# Tuning a minibinder against an iron-molybdenum cofactor biosynthesis domain protein

The target was a dinitrogenase iron-molybdenum cofactor biosynthesis domain-containing protein from Ignavibacteria, possibly just one domain of it. The site was a largely hydrophobic helical surface beside a loop near the C-terminus.

Target sequence: MTIALAVETDSFDSELSDVFGRCKYLLIYNSEDQSEKIIPNPFAAAFDGAGIQTSQLLIENNCDVLIVSKIGNQALIFLESVGIKVYKSNKDKAQSVIELFNKGKLEEMNFPNDLKRGRRKRYRNRGKF

Starting 63-residue binder: MKEEIEKLMKIVRALFKRIAELIEELKEDGENEENIIEIIEFLIRTIKRYIKEIKELEKELEQ

Here is the predicted structure of the unmutated complex.
């Protein structure tokens, strides 16, 4: 299983980023051999569409799972549609988050099929992704 | 290269399936119609991008 974490530094003890699409780095962990790598996210400063562009890095790296603190609806529905599972974690060090995931302590995020009228007014603020 | 094209085609088919699901949601939830249409529009733009990439890869295979 290949697990991606959105992180802020190029260190294996980095904390999770606040929002997925603009994370500075992706930490990619393979649970079969416990190998890790960190890749920079070239889309962190993108004017628009950063969440989708960052999502494509996950596909290119054969990721099965993404662990994030926050993620935009467009990125979430895209990842769900292409079969990448998304889990929510509080901001913490990446290694602690991996341990919680391995213990089954993180909740999976799902894009709701019956979209409820949002209090966040996301359609007026496209830049929140 | 042929494997990459098939991978991209799987993504395109998955996105079309998601659009079909969202269209069913339009029939049931008129209050969220604008939000659902915006998501469908986004998925269509994404599909167009993948189709363009597939066509470019197919052109390379013909060489």
């Amino acid at each position: 299983m290949t697990i991606a974490l959105a992180v802020e530094t190029d260190s294996f003890d980095s904390e999770l980023s606040d929002v997925f699409g603009r994370c500075k780095y992706l930490l990619i962990y393979n649970s079969e051999d416990q190998s890790e790598k960190i890749i920079p996210n070239p889309f962190a400063a993108a004017f628009d569409g950063a969440g989708i562009q960052t999502s494509q890095l996950l596909i290119e790296n054969n990721c099965d799972v993404l662990i994030v603190s926050k993620i935009g609806n467009q990125a979430l529905i895209f990842l769900e549609s292409v079969g990448i599972k998304v889990y929510k974690s509080n901001k913490d060090k990446a290694q602690s988050v991996i341990e919680l995931f391995n213990k089954g302590k993180l909740e999976e995020m799902n894009f709701p099929n019956d979209l409820k009228r949002g209090r966040r007014k996301r359609y007026r603020n496209r830049g929140k992704f | 290269m042929k494997e990459e094209i098939e991978k991209l085609m799987k993504i395109v088919r998955a996105l079309f399936k998601r659009i079909a699901e969202l269209i069913e949601e339009l029939k049931e939830d008129g209050e969220n119609e604008e939000n659902i249409i915006e998501i469908i529009e986004f998925l269509i733009r994404t599909i167009k991008r993948y189709i363009k990439e597939i066509k470019e890869l197919e052109k390379e295979l013909e060489q």

At the start, binder helix 1 lay across target I59, I77, F78 and V82 and reached E80 and N113. Helix 2 ran from target L115 and F111 over I77 and F78 to Q56. Mutations below always refer to the binder. Every complex was modeled, and every outcome was predicted from those models, not measured.

## Trial 1: I39Y

I39, on helix 2, rested against target I77, F111 and L115. The predicted binding outlook for I39Y was positive. Tyrosine kept those neighbors and also packed against and hydrogen bonded to target N73, although binder I11 lost target V82. The ring probably suited this hydrophobic patch with a polar rim. I39Y was carried forward.

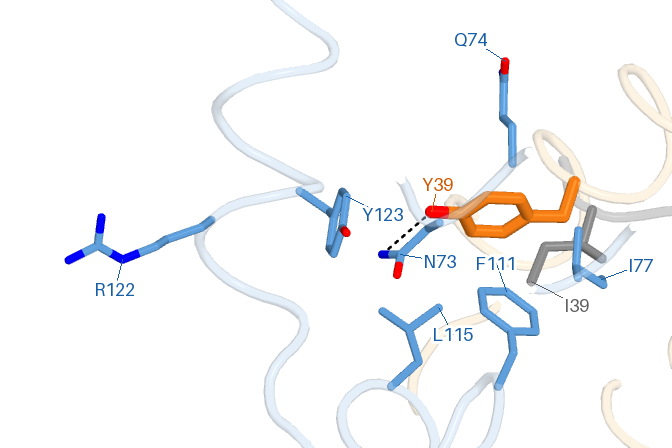
I39Y near target N73, I77, F111 and L115, with the old side chain gray, the new one orange and target residues blue. Each close-up shows one of several predicted models, with close polar atoms joined by dashes; a bond that most other predictions lack is treated as absent in the text.

## Trial 2: A14G, L22F, I36Y

A14 grazed target S81, L22 touched target I77, and I36 by now had no steady partner. In a word, the prediction was neutral. F22 added target F111 and binder I11 regained V82, but the pose shifted and binder R18 left I77. Gains and losses may have canceled, and the set was not kept.

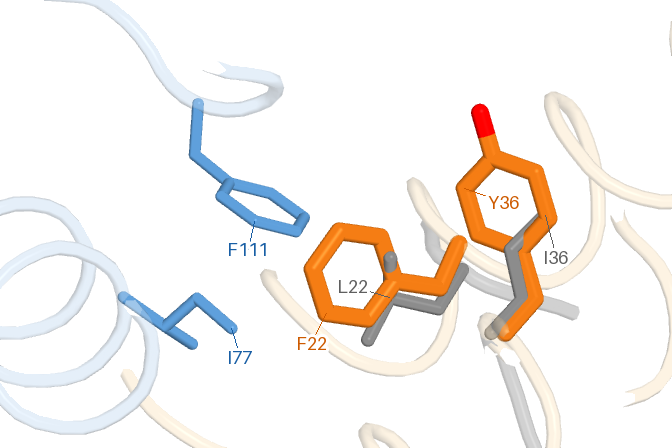
L22F and I36Y with target I77 and F111.

## Trial 3: R18Y

R18, on helix 1, lay against target I77 and S81 and formed a salt bridge with E80. The modeled interaction suffered badly with R18Y, and the binder could not be placed reliably. Arginine offers a greasy stem and a positive tip, and a rigid, neutral ring probably could not fill both roles.

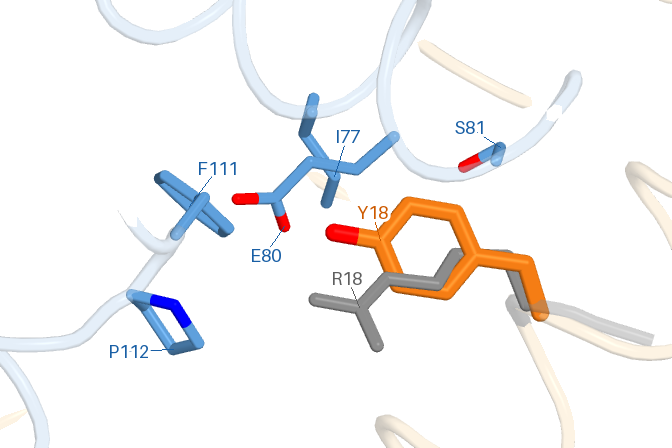
R18Y laid onto the earlier pose, near target I77, E80 and S81.

## Trial 4: R18Y, N35E

Here R18Y replaced the partner of target E80, while N35E changed a residue that only brushed target L115. From what the model said, the pair likely diminished binding greatly. No dependable pose emerged, so N35E did not offset the apparent cost of losing arginine.

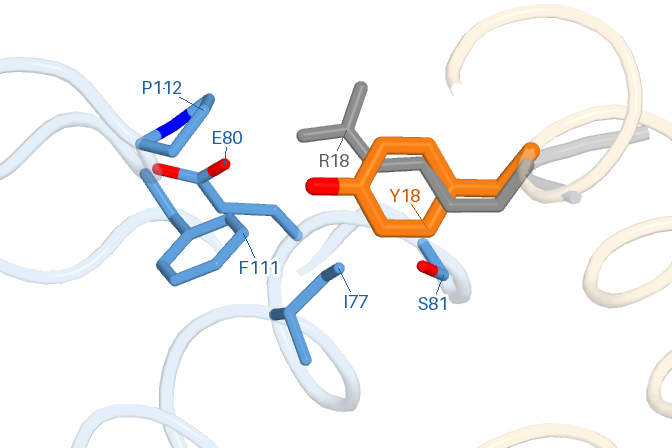
R18Y overlaid on the earlier pose, beside target I77, E80 and S81.

## Trial 5: E31Q, N32I, Y39H

In the binder's loop, E31 had no regular contact and N32 hydrogen bonded to the target L115 backbone. Y39 engaged target N73, I77, F111 and L115. The predicted outlook was negative. In a shifted pose, I32 lost the backbone bond, H39 kept only I77 and F111, and binder R18 left I77. Either the nonpolar loop residue or the shorter ring could have been responsible.

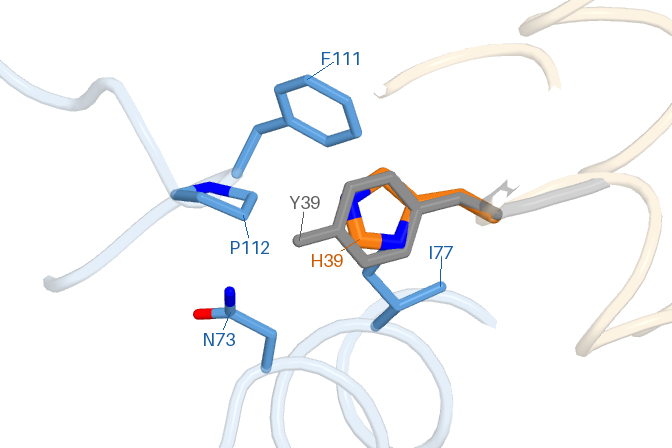
Y39H near target N73, I77 and F111, with the old binder laid onto the new pose.

## Trial 6: K17R

K17, on helix 1, made no lasting contact with the target. If I had to sum up the K17R prediction in a word, it would be neutral. Arginine preserved the charge and found no partner either, which likely explained the result. Lysine stayed.

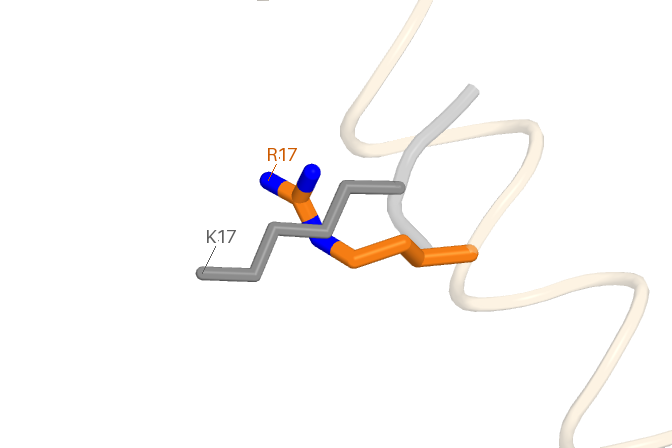
K17R, with no target residue close enough to draw.

## Trial 7: L43F

L43, on helix 2, sat against target I77. The computed interaction suffered severely with L43F, leaving no trustworthy pose. Both residues are hydrophobic, so I suspect the ring was too bulky for the space beside I77.

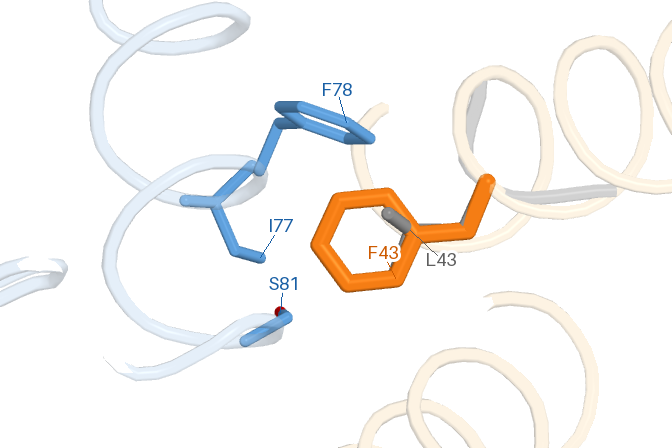
L43F laid onto the earlier pose, near target I77, F78 and S81.

## Trial 8: L22F, E38S

L22 touched target I77, while E38 had no steady partner. According to the model, the pair likely enhanced binding. F22 spanned target I77 and F111, S38 stayed unengaged, and binder R18 left I77 as the pose moved. Aromatic packing was a plausible contributor, but the same contact appeared in neutral trial 2, so L22F could not take sole credit. Both mutations were kept.

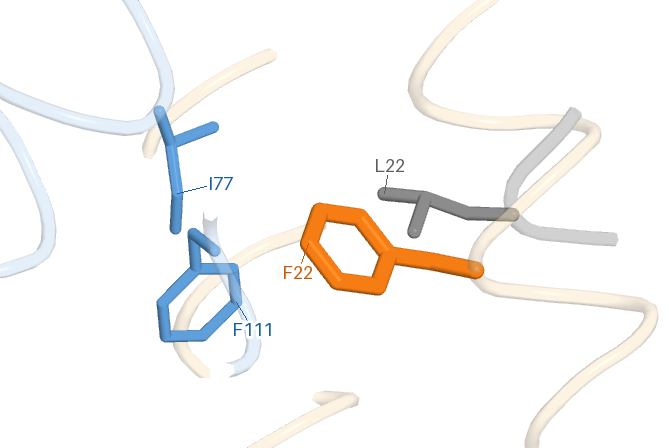
L22F beside target I77 and F111.

## Trial 9: N35E, I36Y, F42M

On helix 2, N35 and I36 lacked stable contacts, and F42 met target I52 and Q74. The computed outlook was positive. The binder shifted, bringing its N32, E35 and Y36 against target L115 and its Y39 against Q74. Y36 hydrogen bonded to the target backbone at N113 and L115, and flexible M42 added target I77. The broader coverage probably helped, and all three mutations went forward.

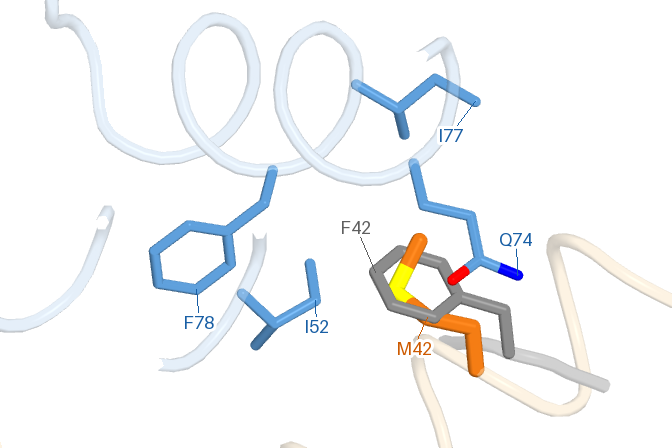
F42M among target I52, Q74, I77 and F78.

## Trial 10: A14G, T46N, R49G

A14 skimmed target S81, T46 leaned on target F78, and R49 no longer had a steady partner. My one-word summary of the prediction: better. N46 kept F78 and hydrogen bonded to target Q56, while the glycines added no contacts. Binder M42 gained F78, and Y36 lost its bond to target L115. The amide pairing may have helped, though it was not tested alone. This became the best design so far.

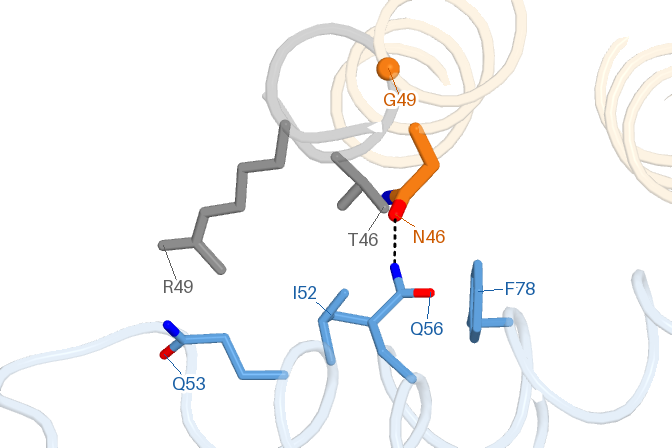
T46N and R49G near target I52, Q53, Q56 and F78.

## Trial 11: E25S

E25, late in helix 1, rested on target N113. The predicted interaction benefited from E25S. Serine hydrogen bonded to the N113 backbone, and binder Y36 regained its packing and backbone bond with target L115. A short polar side chain probably let the target loop settle more snugly. E25S was retained.

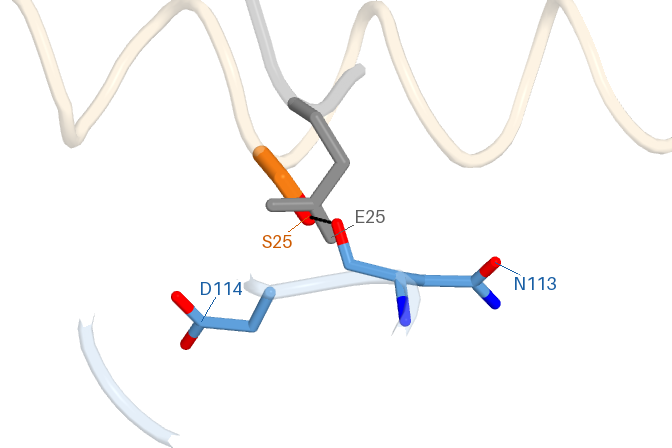
E25S beside target N113 and D114.

## Trial 12: R18Y, A20S, E21G

R18 now touched target I77, E80 and S81 and hydrogen bonded to N113 and the F111 backbone. E21 also bonded to target N113, while A20 had no partner. By the model's account, these mutations likely weakened binding sharply. The pose was unresolved. R18Y could have sufficed, and glycine may also have loosened the helix.

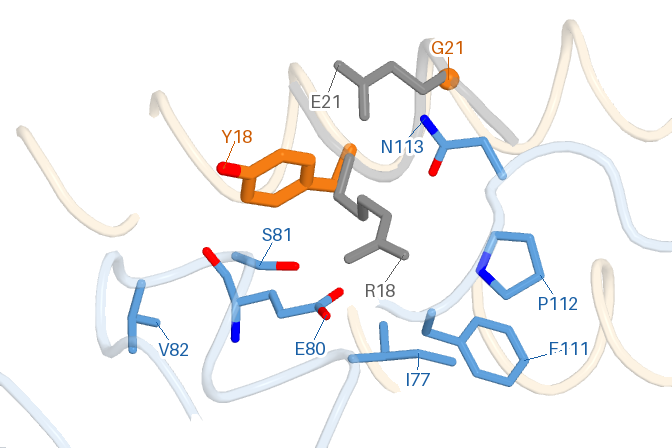
R18Y and E21G laid onto the earlier pose, near target E80, F111 and N113.

## Trial 13: I11H, L15M, R18Y

I11 covered target I59 and V82, L15 covered target F78 and V82, and R18 linked target E80 to the nearby loop. The predicted outlook was strongly negative, with no credible placement. Because R18Y was present, this said little about histidine or methionine on the hydrophobic patch.

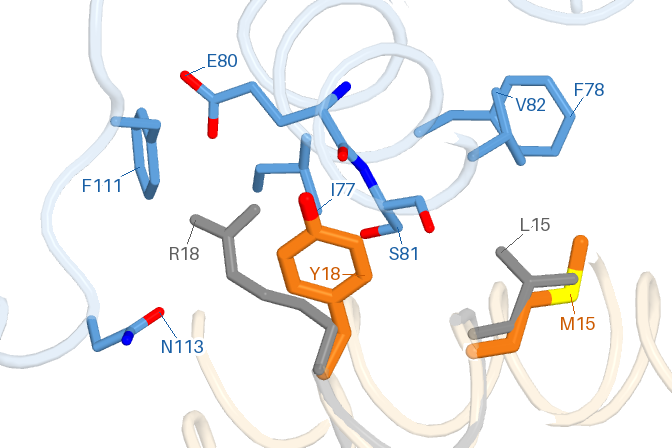
R18Y and L15M laid onto the earlier pose, near target F78, E80 and V82.

## Trial 14: I11Y, F22Y, R45Y

I11 contacted target I59 and V82, F22 contacted target I77, F111 and N113, and R45 had no consistent partner. Put in a word, the prediction was worse. Y11 kept its neighbors and Y45 found none, but Y22 lost F111. Binder K7 also lost its bond to the target I59 backbone, and R18 left target S81. The extra hydroxyl at 22 or bulk at 11 may have disturbed the fit.

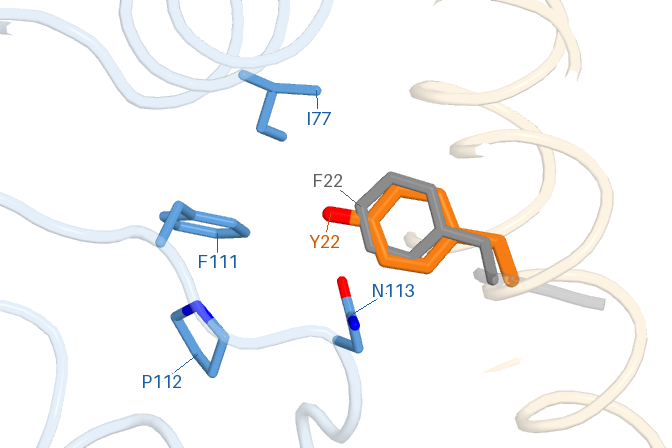
F22Y beside target I77, F111, P112 and N113.

## Trial 15: E21N, F22I, D29K

E21 bonded to target N113, and F22 sat among target I77, F111 and N113. D29 bonded to the target K116 backbone, close to the like-charged target D114. The modeled interaction suffered heavily, and no reliable pose remained. Any relief of charge repulsion was apparently outweighed, perhaps by losing the ring or the hydrogen bonds.

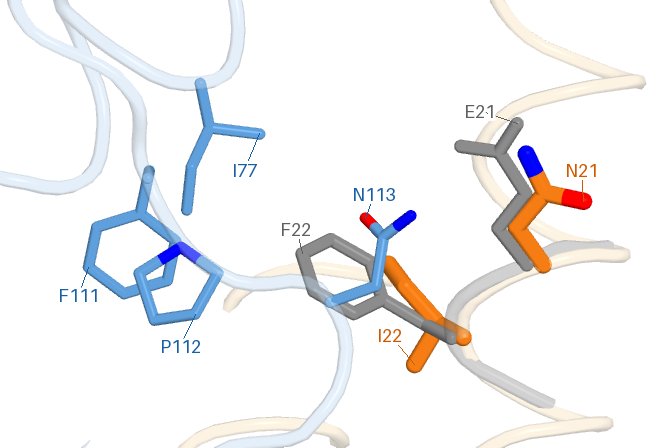
F22I and E21N laid onto the earlier pose, near target I77, F111 and N113.

## Trial 16: R18Y

In the best design so far, R18 engaged target I77, E80, S81, F111 and N113. From what the model said, R18Y alone likely diminished binding drastically. The binder had no convincing placement, suggesting that contacts gained since trial 3 could not stand in for this arginine.

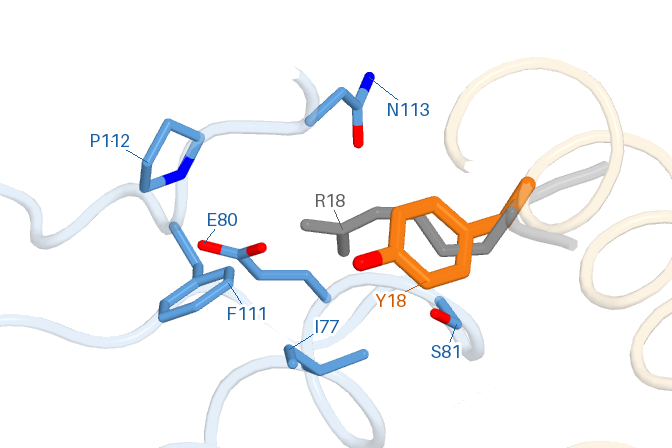
R18Y laid onto the earlier pose, near target I77, E80, F111 and N113.

## Trial 17: K7M, N46V, Y50T

K7 hydrogen bonded to target N62 and the I59 backbone. N46 and Y50 each bonded to target Q56 and touched F78. The computed outlook was very negative. M7 and V46 merely packed against I59 and F78, respectively, and T50 fell out of contact. Binder M42 lost F78, although R18 gained a bond to the target I77 backbone. Nonpolar packing apparently could not replace the polar contacts at this end.

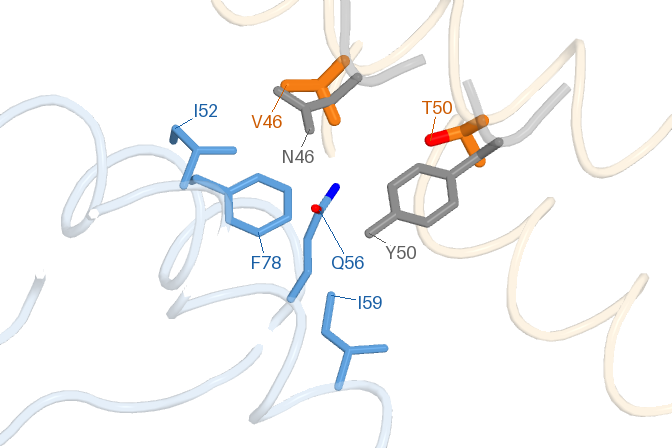
N46V and Y50T near target I52, Q56, I59 and F78.

## Trial 18: F22T

F22 nestled against target I77, F111 and N113. The predicted verdict on F22T was much worse, with no secure pose. Threonine is small, polar and branched near the backbone, so it probably underfilled this spot and suited the helix less well than leucine or phenylalanine.

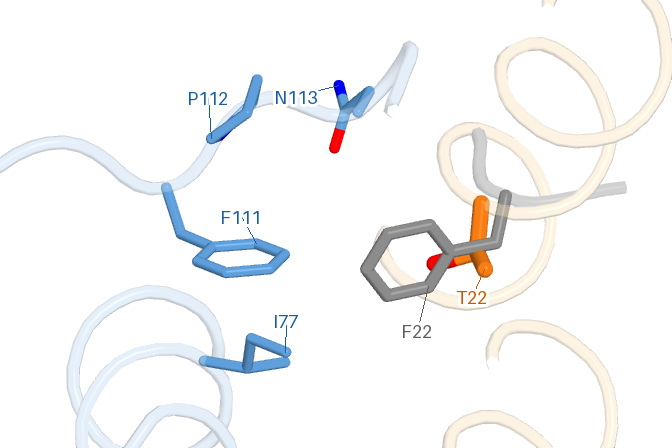
F22T laid onto the earlier pose, near target I77, F111 and N113.

## Trial 19: I11H, R18Y, N46I

I11 lay on target I59 and V82, R18 held target E80 and the loop, and N46 met target Q56 and F78. The predicted interaction suffered greatly, and the pose was too uncertain to read. R18Y was the likeliest cause, though isoleucine at 46 also could not offer Q56 a side-chain hydrogen bond.

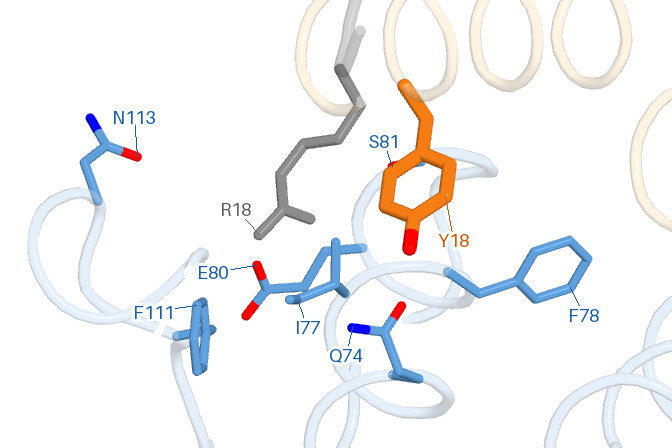
R18Y near target I77, E80, S81, F111 and N113.

## What this target wants from a binder

The overall best design came from trial 11 and was predicted to bind far better than the start, with a confidently modeled interface. It carried A14G, L22F, E25S, N35E, I36Y, E38S, I39Y, F42M, T46N and R49G.

Final sequence: MKEEIEKLMKIVRGLFKRIAEFIESLKEDGENEEEYISYIEMLIRNIKGYIKEIKELEKELEQ

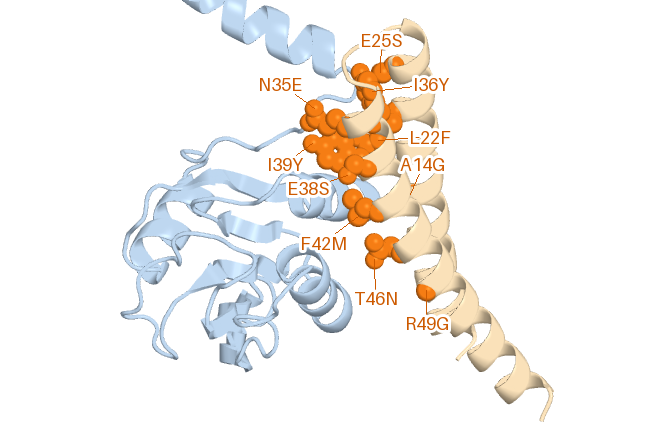
The final complex, with the target pale blue, the binder pale orange and mutated side chains as orange spheres.

The predictions favored a hydrophobic center, with binder I11, L15, F22, M42 and L43 covering target I59, I77, F78, V82 and F111. Single mutations gave the clearest preferences: arginine at 18 facing target E80, tyrosine at 39 reaching target N73, a small serine at 25 beside the target N113 backbone, a sizable hydrophobe at 22, and leucine over phenylalanine at 43.

Around that center, they favored hydrogen bonding side chains, with binder K7 at target N62, N46 and Y50 at target Q56, and N32, E35 and Y36 around target L115 and R119. This evidence came from grouped mutations, so each position was less certain. The changes the predictions argued against were tyrosine at 18, threonine at 22, a bulky ring at 43, and trading the polar rim for nonpolar or shorter side chains.